# Side-chain preferences at the interface between an antibody Fv and a Clostridium transporter

The starting design is an antibody Fv set against a transporter from Clostridium, at a site made up of strands, loops and a short stretch of helix. The structures and outcomes described here are predictions from a structural model and have not been verified by experiment.

Target sequence, possibly one domain of the protein: MGNLISPSPISAPPNSIPSKSRGYNNIDLTGVNINGNALKGLMFKPIYMWLRDGTEFWCWISYIFSPHLGGFMWDGFRWINFEVDLRKIDVYSD

Starting design: VH: QVQLVQSGAEVKKPGSSVKVSCKASGYTSNAYIFSWVRQAPGQGLEWMGRILFSKGTTNYAQKFQGRVTITADKSTSTAYMELSSLRSEDTAVYYCARYSTSGLPGEDVEYWGQGTTVTVSS VL: QSVLTQPPSASGTPGQRVTISCSGSSSIMRKDDGNWYQQLPGTAPKLLIYDNSYRPRGVPDRFSGSKSGTSASLAISGLQSEDEADYYCAATDLGGKSTVFGGGIKLTVL

Modelled complex:
């Protein structure tokens, strides 16, 4: 069972990477996605994230405090802490 | 701590090329981006381009398009910048920088090399 | 034109609060991600502020950044002699495909 305040990832992410074309576009450029509301249902589980700069990784969202979200990202060997500006997210997939 | 160590100073003749290296010590993530910035004597900072370390994808400032080539070697954690058809106005200190868009809260996610002086003269 | 404009110099005395500015077109200031850099004489630049207002670890909280309209600002409270340096604003598109620097501003601490 996770901790009482915020669950943490227990195991490595899935072995297969989702298709970017089947992911959700982070298209709210008007301010709604600045609050990260569309991502709230995907907290506390492995999701795959593509950033606008071309980087991509498995992550685990632990918090959304506009204009950022953060938690853990998979570096290939372990979960490490990360944070990203919501405006820089291109596509995400569960 | 992460350090970016650049190759040593170079003196070049007009029309030649220079290749500057930038080696990252410590852990290097596939999410990192390396950029190159130069500074002519007494002048401001000038962005030249960047490379996404994991994919080799590059973007160059329009001013340098066609003369600059940025590459990366994952096995040695090293980025390179080559500038061709050198002119006297290319005399500058050349810096590499490494950053990640997905940095840690409150952590310094951008590191700079010490700079490489390139002098172009006859 | 993606030009960022900074005044050439500024000054203050120890303990004061100084604010230095950076201006650009509305399109740049709305769309691009804003950074601030400090460059001490003879050294590489150091990131002070990213994402318009956030501080990397190791940067004192007396440095603060903001962006409004066509202007970005760096405020330094409790000015110290070691703050004497050149300061650059920068704007990077959200895809990281291009960055532009301001011309720099020399801050003198009297």
């Amino acid at each position: 069972m996770g901790n009482l305040i915020s669950p943490s990832p227990i195991s490595a992410p899935p072995n297969s990477i989702p298709s970017k074309s089947r992911g959700y576009n982070n298209i709210d450029l008007t301010g709604v996605n600045i609050n990260g509301n569309a991502l709230k249902g995907l907290m506390f589980k492995p999701i795959y994230m593509w950033l606008r700069d071309g980087t991509e990784f498995w992550c685990w969202i632990s918090y959304i405090f506009s204009p950022h979200l953060g938690g853990f990202m998979w570096d290939g060997f372990r979960w490490i802490n990360f944070e990203v500006d919501l405006r820089k997210i291109d596509v995400y997939s569960d | 701590q992460v350090q970016l160590v650049q190759s040593g100073a170079e003196v070049k003749k007009p029309g030649s090329s220079v290749k500057v290296s930038c080696k990252a010590s410590g852990y290097t993530s596939n999410a990192y981006i390396f950029s190159w910035v130069r500074q002519a004597p007494g002048q401001g900072l000038e962005w030249m381009g960047r490379i996404l370390f994991s994919k080799g994808t590059t973007n160059y400032a329009q001013k340098f398009q066609g003369r600059v080539t940025i590459t990366a070697d994952k096995s040695t954690s090293t980025a390179y910048m080559e500038l061709s058809s050198l002119r006297s106005e290319d005399t500058a200190v050349y810096y590499c920088a490494r950053y990640s868009t997905s940095g840690l809260p409150g952590e310094d996610v951008e590191y700079w090399g010490q700079g490489t002086t390139v002098t172009v003269s006859s | 034109q993606s030009v960022l404009t900074q005044p050439p110099s500024a000054s203050g005395t120890p303990g004061q609060r100084v604010t230095i500015s950076c201006s650009g077109s509305s399109s740049i200031m709305r769309k691009d991600d804003g950074n601030w850099y400090q460059q001490l004489p003879g050294t590489a630049p150091k990131l002070l502020i990213y994402d318009n207002s956030y501080r990397p670890r190791g940067v004192p909280d007396r440095f603060s950044g903001s962006k409004s309209g066509t202007s970005a600002s760096l405020a330094i409270s409790g000015l110290q002699s070691e703050d004497e340096a050149d300061y650059y604003c920068a704007a990077t598109d959200l895809g990281g495909k291009s960055t532009v620097f301001g011309g720099g501003i020399k801050l003198t601490v009297l």

Residues are numbered sequentially along each chain, not by an antibody scheme. Heavy CDR-H3 lies against target L51, F57 and K88 and hydrogen-bonds to target D53 and the backbone of E83. CDR-H1 and CDR-H2 meet target D53, G54, E56 and D75. The light chain forms salt bridges with target R87 and K88 and touches target P67 and H68. Each mutant is made from, and compared with, the best design so far, called the incumbent.

## 1. Heavy G103R + light Y54G

Heavy G103 makes a backbone hydrogen bond with target E83, and light Y54 rests against target P67 and H68. The mutant performs about the same in silico, so the incumbent stays. The arginine keeps the backbone bond and adds a salt bridge to E83, heavy L104 reaches target I80, and light G54 has no steady contact. Gains and losses may cancel.

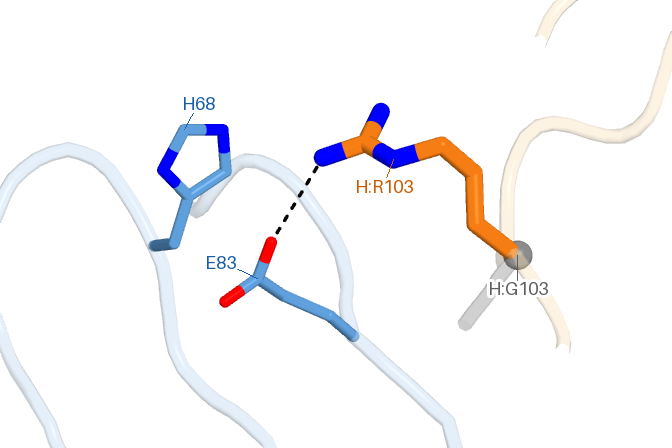
Heavy G103R near target H68 and E83, with the old side chain gray, the new one orange and target residues blue. Each close-up shows one of several predicted models, with close polar atoms joined by dashes; the description keeps to bonds found in a majority of the models.

## 2. Light Y54T

Here the tyrosine lying against target P67 and H68 is replaced on its own. The mutant is less likely to bind, by the model. It cannot be placed reliably, so its contacts are unknown, but threonine is probably too short to stand in for the ring.

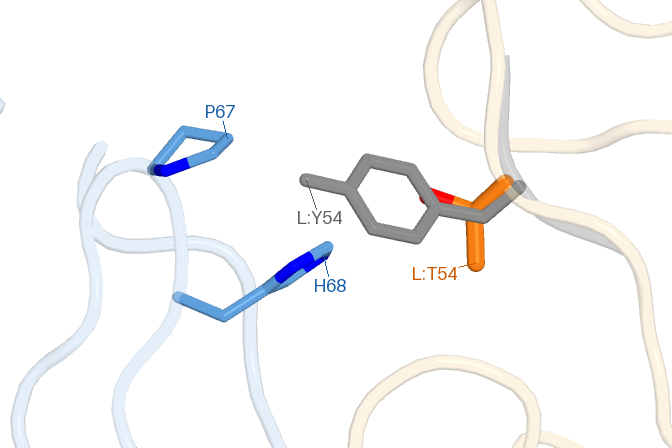
Light Y54T, laid onto the incumbent's pose, with target P67 and H68.

## 3. Heavy S102D + heavy P105I

Heavy S102 touches target F57, while heavy P105 has no steady partner. The pair underperforms in silico and yields no dependable pose. A carboxylate beside a phenyl ring would plausibly shed water without compensation, although the loss of proline's rigidity could also contribute.

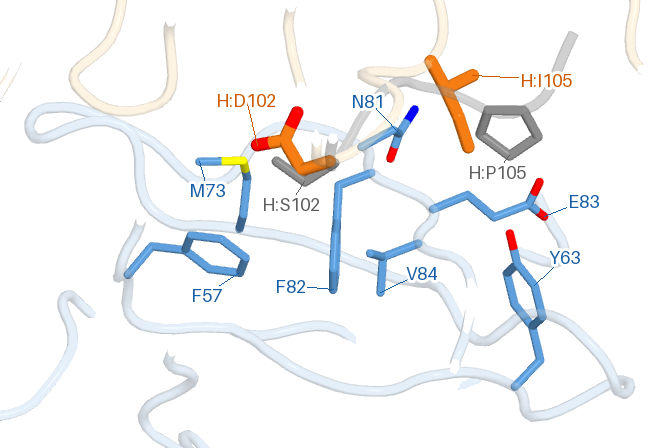
Heavy S102D + P105I with target F57, Y63, M73 and N81 to V84.

## 4. Heavy Y27W + heavy R50T

Heavy Y27 leans on target D75 and hydrogen-bonds to its side chain and backbone, while heavy R50 bonds to the backbone of target D53. The changes are predicted to destabilize the complex severely. The pose is uncertain. Both sets of hydrogen bonds may be lost, but neither change can be singled out.

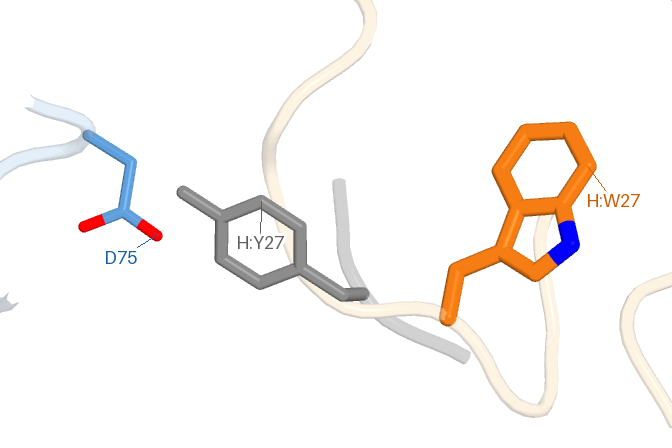
Heavy Y27W, laid onto the incumbent's pose, with target D75.

## 5. Heavy S102I

The small, polar serine beside target F57 gives way to a branched hydrocarbon. This mutant is far more likely to bind, by the model, and becomes the incumbent. Heavy I102 nestles among target L51, F57, M73 and F82, strand residues that form a hydrophobic patch. Burial of this patch is the likely source of the gain, which would also fit the poor showing of the mutant with aspartate here.

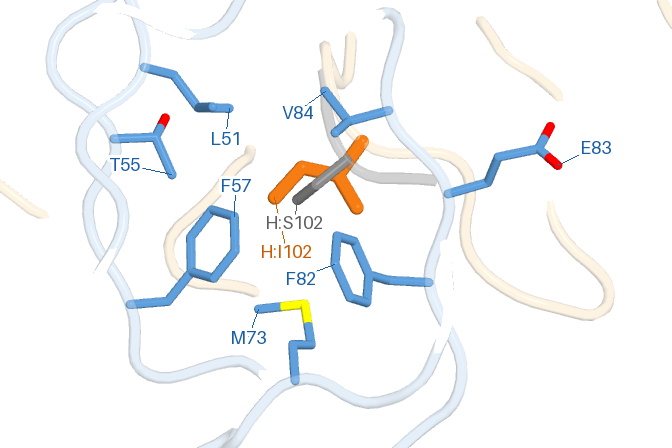
Heavy S102I among target L51, T55, F57, M73 and F82 to V84.

## 6. Heavy R50Y + light K97L

In the new incumbent, heavy R50 only grazes target D53, as light K97 does target R52. The mutant underperforms in silico. The tyrosine remains marginal to D53, the leucine finds no steady partner, and heavy L104 gains contact with target F82. These contacts do not explain the loss, though removing positive charge near D53 might.

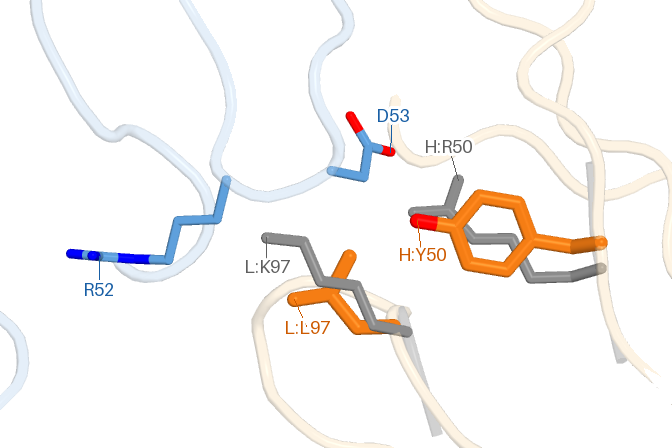
Heavy R50Y + light K97L with target R52 and D53.

## 7. Heavy R50E

This change reverses the charge of the arginine that brushes target D53. It is predicted to destabilize the complex greatly. The glutamate makes no lasting contact, and heavy K55 loses its hydrogen bond to the backbone of target G54. Repulsion from D53 is a reasonable inference, since charges interact even without close contact.

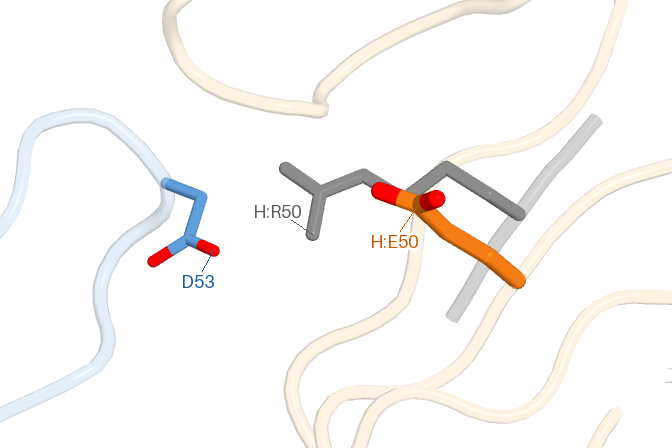
Heavy R50E with target D53.

## 8. Heavy S29F

Heavy S29, in CDR-H1, has no consistent contact with the target. The mutant is about as likely to bind as the incumbent, by the model, and is not retained. The phenylalanine reaches target M73 and I80, but heavy Y27 loses its packing and side-chain hydrogen bond with target D75. One interaction appears to be traded for another.

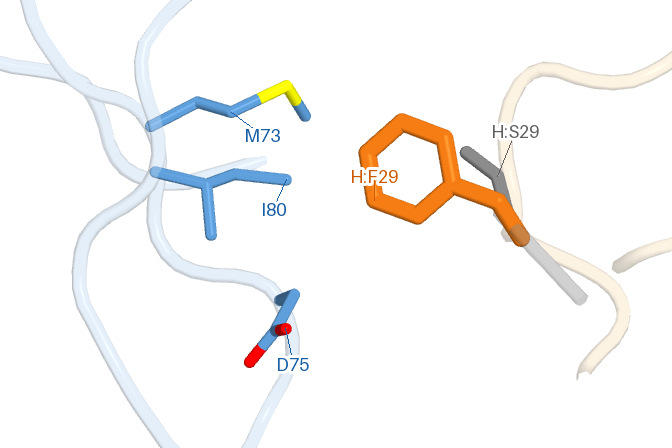
Heavy S29F with target M73, D75 and I80.

## 9. Heavy K55Y

Heavy K55 lies along target E56, forms a salt bridge with it and hydrogen-bonds to the backbone of target G54. With tyrosine here, the design underperforms in silico. The ring covers target T55 and E56 and bonds to the E56 backbone, while heavy Y27 loses its packing against target D75. The new contacts apparently cannot repay the lost salt bridge and G54 bond.

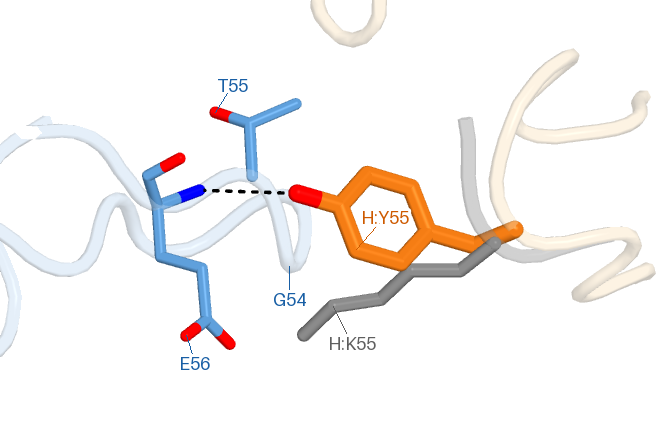
Heavy K55Y with target G54, T55 and E56.

## 10. Heavy T101L

Heavy T101 sits against target L51 and K88 and hydrogen-bonds to target D53. The change is predicted to stabilize the complex and is carried forward with S102I. Leucine gives up the hydrogen bond but fits against L51, D53 and K88. Heavy L52 gains contact with target D53, and heavy L104 with target F82, while heavy Y27 eases away from target D75. Extending the nonpolar surface beside heavy I102 seems to be worth more than the polar bond.

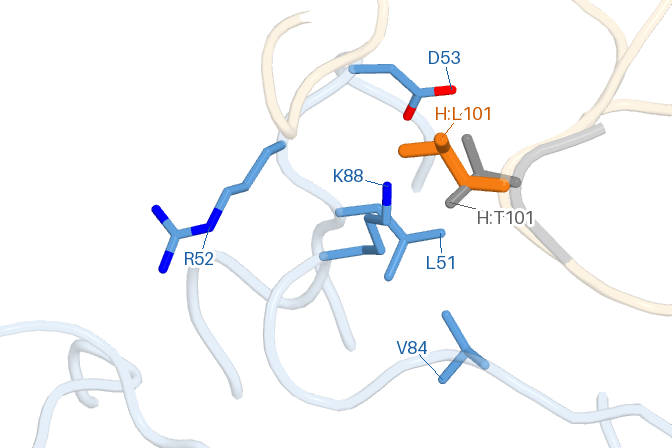
Heavy T101L with target L51, R52, D53, V84 and K88.

## 11. Light L94E

Light L94 now lies against target R52, R87 and K88. The mutant is far less likely to bind, by the model. Despite its basic surroundings, the glutamate merely skims R52. The interface shifts, gaining some heavy-chain contacts but losing others, including the bond from heavy K55 to target G54, and light D33 loses its salt bridge to R87. The leucine probably suits the hydrocarbon stems of these basic side chains, so an opposite charge is no substitute.

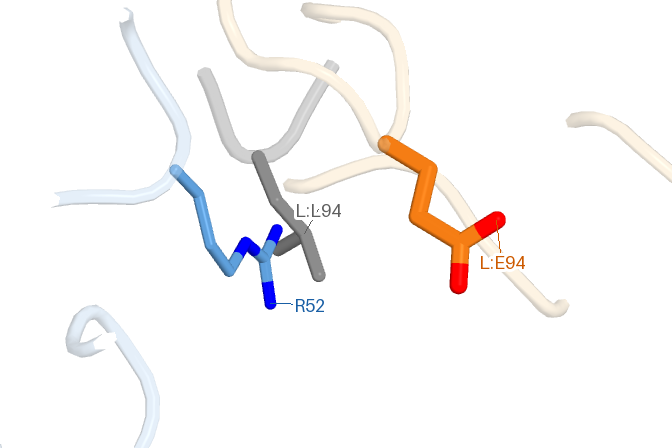
Light L94E with target R52, the incumbent laid onto the mutant's pose.

## 12. Heavy L52F

Heavy L52 fits against target D53 and G54, where a loop enters a strand. The mutant underperforms by a wide margin in silico. Phenylalanine keeps only the D53 contact, and heavy K55 loses its bond to G54, although heavy Y99 gains one to target K88. The ring may be too bulky to let CDR-H2 sit close.

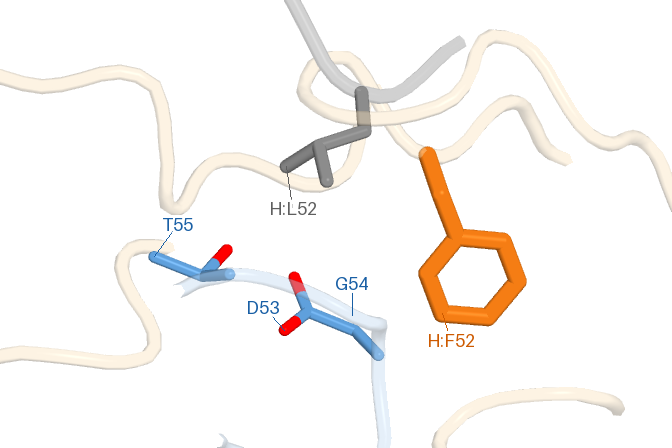
Heavy L52F with target D53, G54 and T55.

## 13. Heavy I33Q + heavy P105L

Heavy I33 contacts target D53, and heavy P105 now rests on target N81. Predicted stability is essentially unchanged, and the incumbent stands. Both new side chains touch those partners only lightly, while heavy R50 regains its bond to the D53 backbone. Either the positions are tolerant or that bond offsets the looser fit.

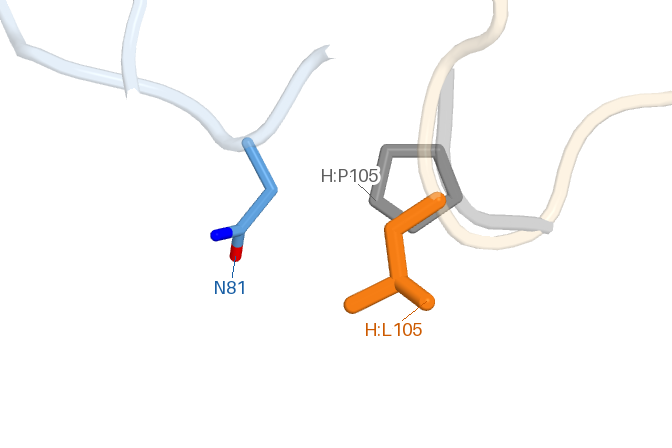
Heavy P105L with target N81.

## 14. Light L94F + light G95S

Light L94 meets target R52, R87 and K88, while light G95 is at the fringe of target R52 and D53. The pair is predicted to destabilize the complex. The phenylalanine lies against R52, and new hydrogen bonds join the light-chain backbone to R52 and D53, and heavy R50 to D53. However, light F94 leaves R87 and K88, and heavy L52 and K55 lose contacts with target D53, G54 and E56. These losses seem to outweigh the added bonds, though the two changes cannot be separated.

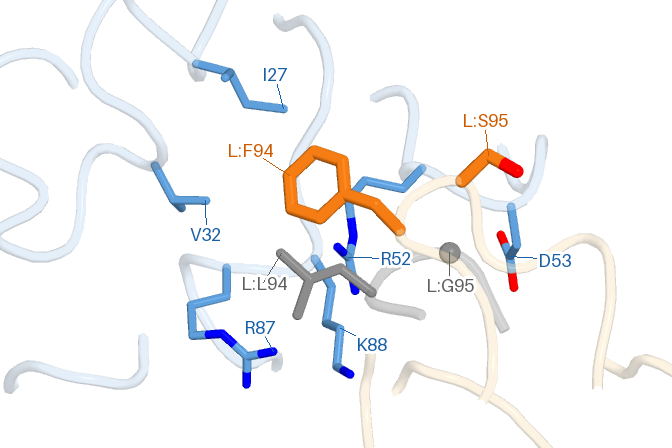
Light L94F + G95S with target I27, V32, R52, D53, R87 and K88.

## 15. Heavy L104G

This change removes the side chain that rests on target F82. By the model, the mutant is much less likely to bind. Glycine makes only a glancing contact with target N81. It probably leaves part of the hydrophobic patch uncovered and may also make CDR-H3 more flexible.

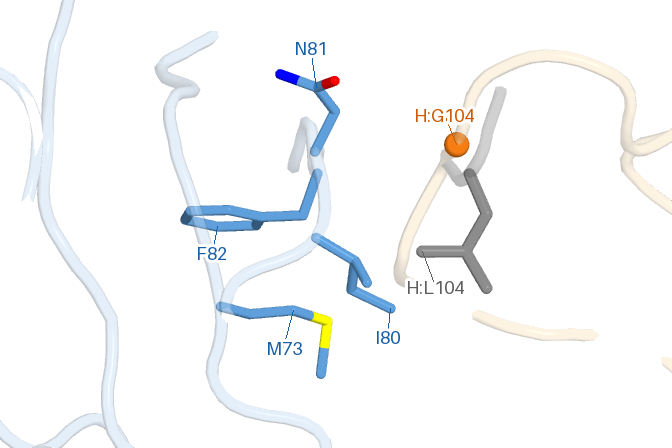
Heavy L104G with target M73, I80, N81 and F82.

## 16. Heavy A31N + heavy G103R

Heavy A31 scarcely reaches target D53 and T55, and heavy G103 pairs with the backbone of target E83. The mutant outperforms the incumbent in silico and replaces it. The asparagine settles against T55, while the arginine keeps the backbone bond and lies along E83, without the salt bridge seen in mutant 1. The added packing probably helps, but neither change is tested alone, so the credit belongs to the pair.

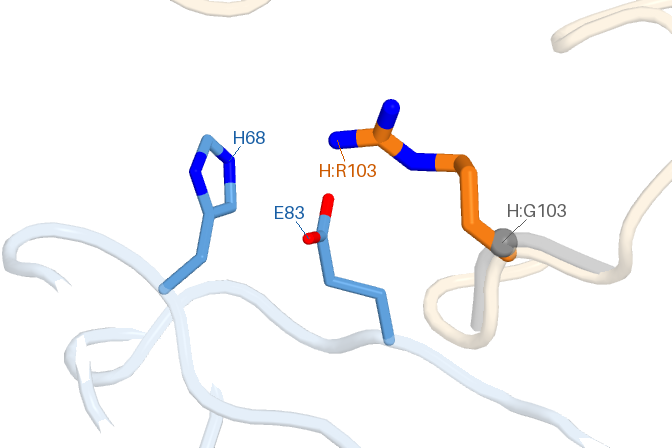
Heavy G103R with target H68 and E83.

## 17. Heavy I33T + light D33E

Heavy I33 touches target D53, and light D33 forms salt bridges with target R87 and K88. The mutant is about level with the incumbent in silico and is not kept. Threonine makes little contact with D53, but heavy R50 bonds to that residue's backbone. The glutamate keeps the bridge to R87 and simply lies against K88. Conserving the negative charge may be what makes this change tolerable.

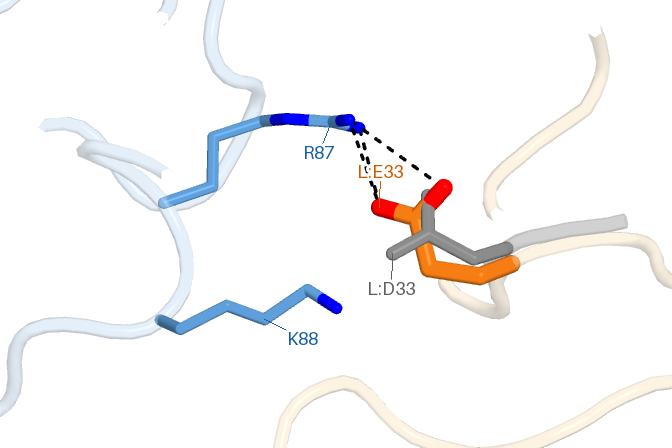
Light D33E with target R87 and K88.

## The final design and what the target favors

The best design of the series carries heavy A31N + T101L + S102I + G103R with an unchanged light chain. Its interface is predicted with confidence, and by the model it is far more likely to bind than the starting design.

Final design: VH: QVQLVQSGAEVKKPGSSVKVSCKASGYTSNNYIFSWVRQAPGQGLEWMGRILFSKGTTNYAQKFQGRVTITADKSTSTAYMELSSLRSEDTAVYYCARYSLIRLPGEDVEYWGQGTTVTVSS VL: QSVLTQPPSASGTPGQRVTISCSGSSSIMRKDDGNWYQQLPGTAPKLLIYDNSYRPRGVPDRFSGSKSGTSASLAISGLQSEDEADYYCAATDLGGKSTVFGGGIKLTVL

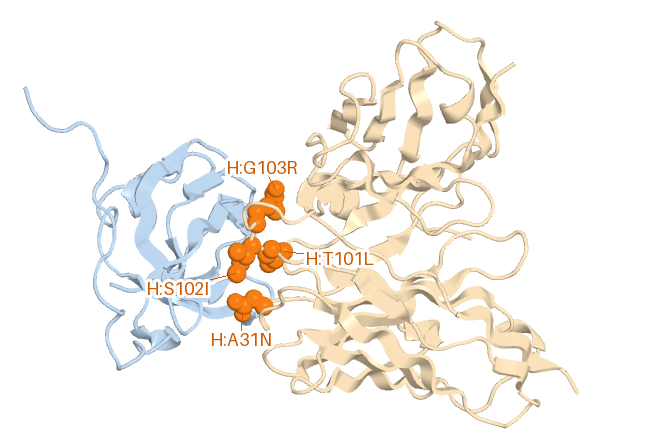
The whole final complex, with the target pale blue, the binder pale orange and the side chains that differ from the start as orange spheres.

Above all, the predictions favor a hydrophobic CDR-H3 over target L51, F57, M73 and F82. Isoleucine at heavy 102 gives the largest gain, leucine at heavy 101 adds to it, and removing the leucine at heavy 104 is very costly. Between them, heavy 103 pairs with the backbone of target E83, and arginine there is favored in combination with asparagine at heavy 31.

Around this core, the predictions favor complementary charges: heavy K55 at target E56, heavy R50 near target D53, and an acidic residue at light 33 facing target R87 and K88. Leucine is the preferred side chain among those tried at heavy 52 and light 94, and tyrosine is preferred to threonine at light 54. Heavy 29 and 33 appear more permissive.

The changes to avoid, by the model, are glutamate at heavy 50 or light 94, an aromatic ring at heavy 52 or 55, and probably a charge in the hydrophobic patch. Every mutant seen to lose the hydrogen bond from heavy K55 to target G54 underperforms in silico, so the predictions favor added nonpolar contact that leaves CDR-H2 seated as it is.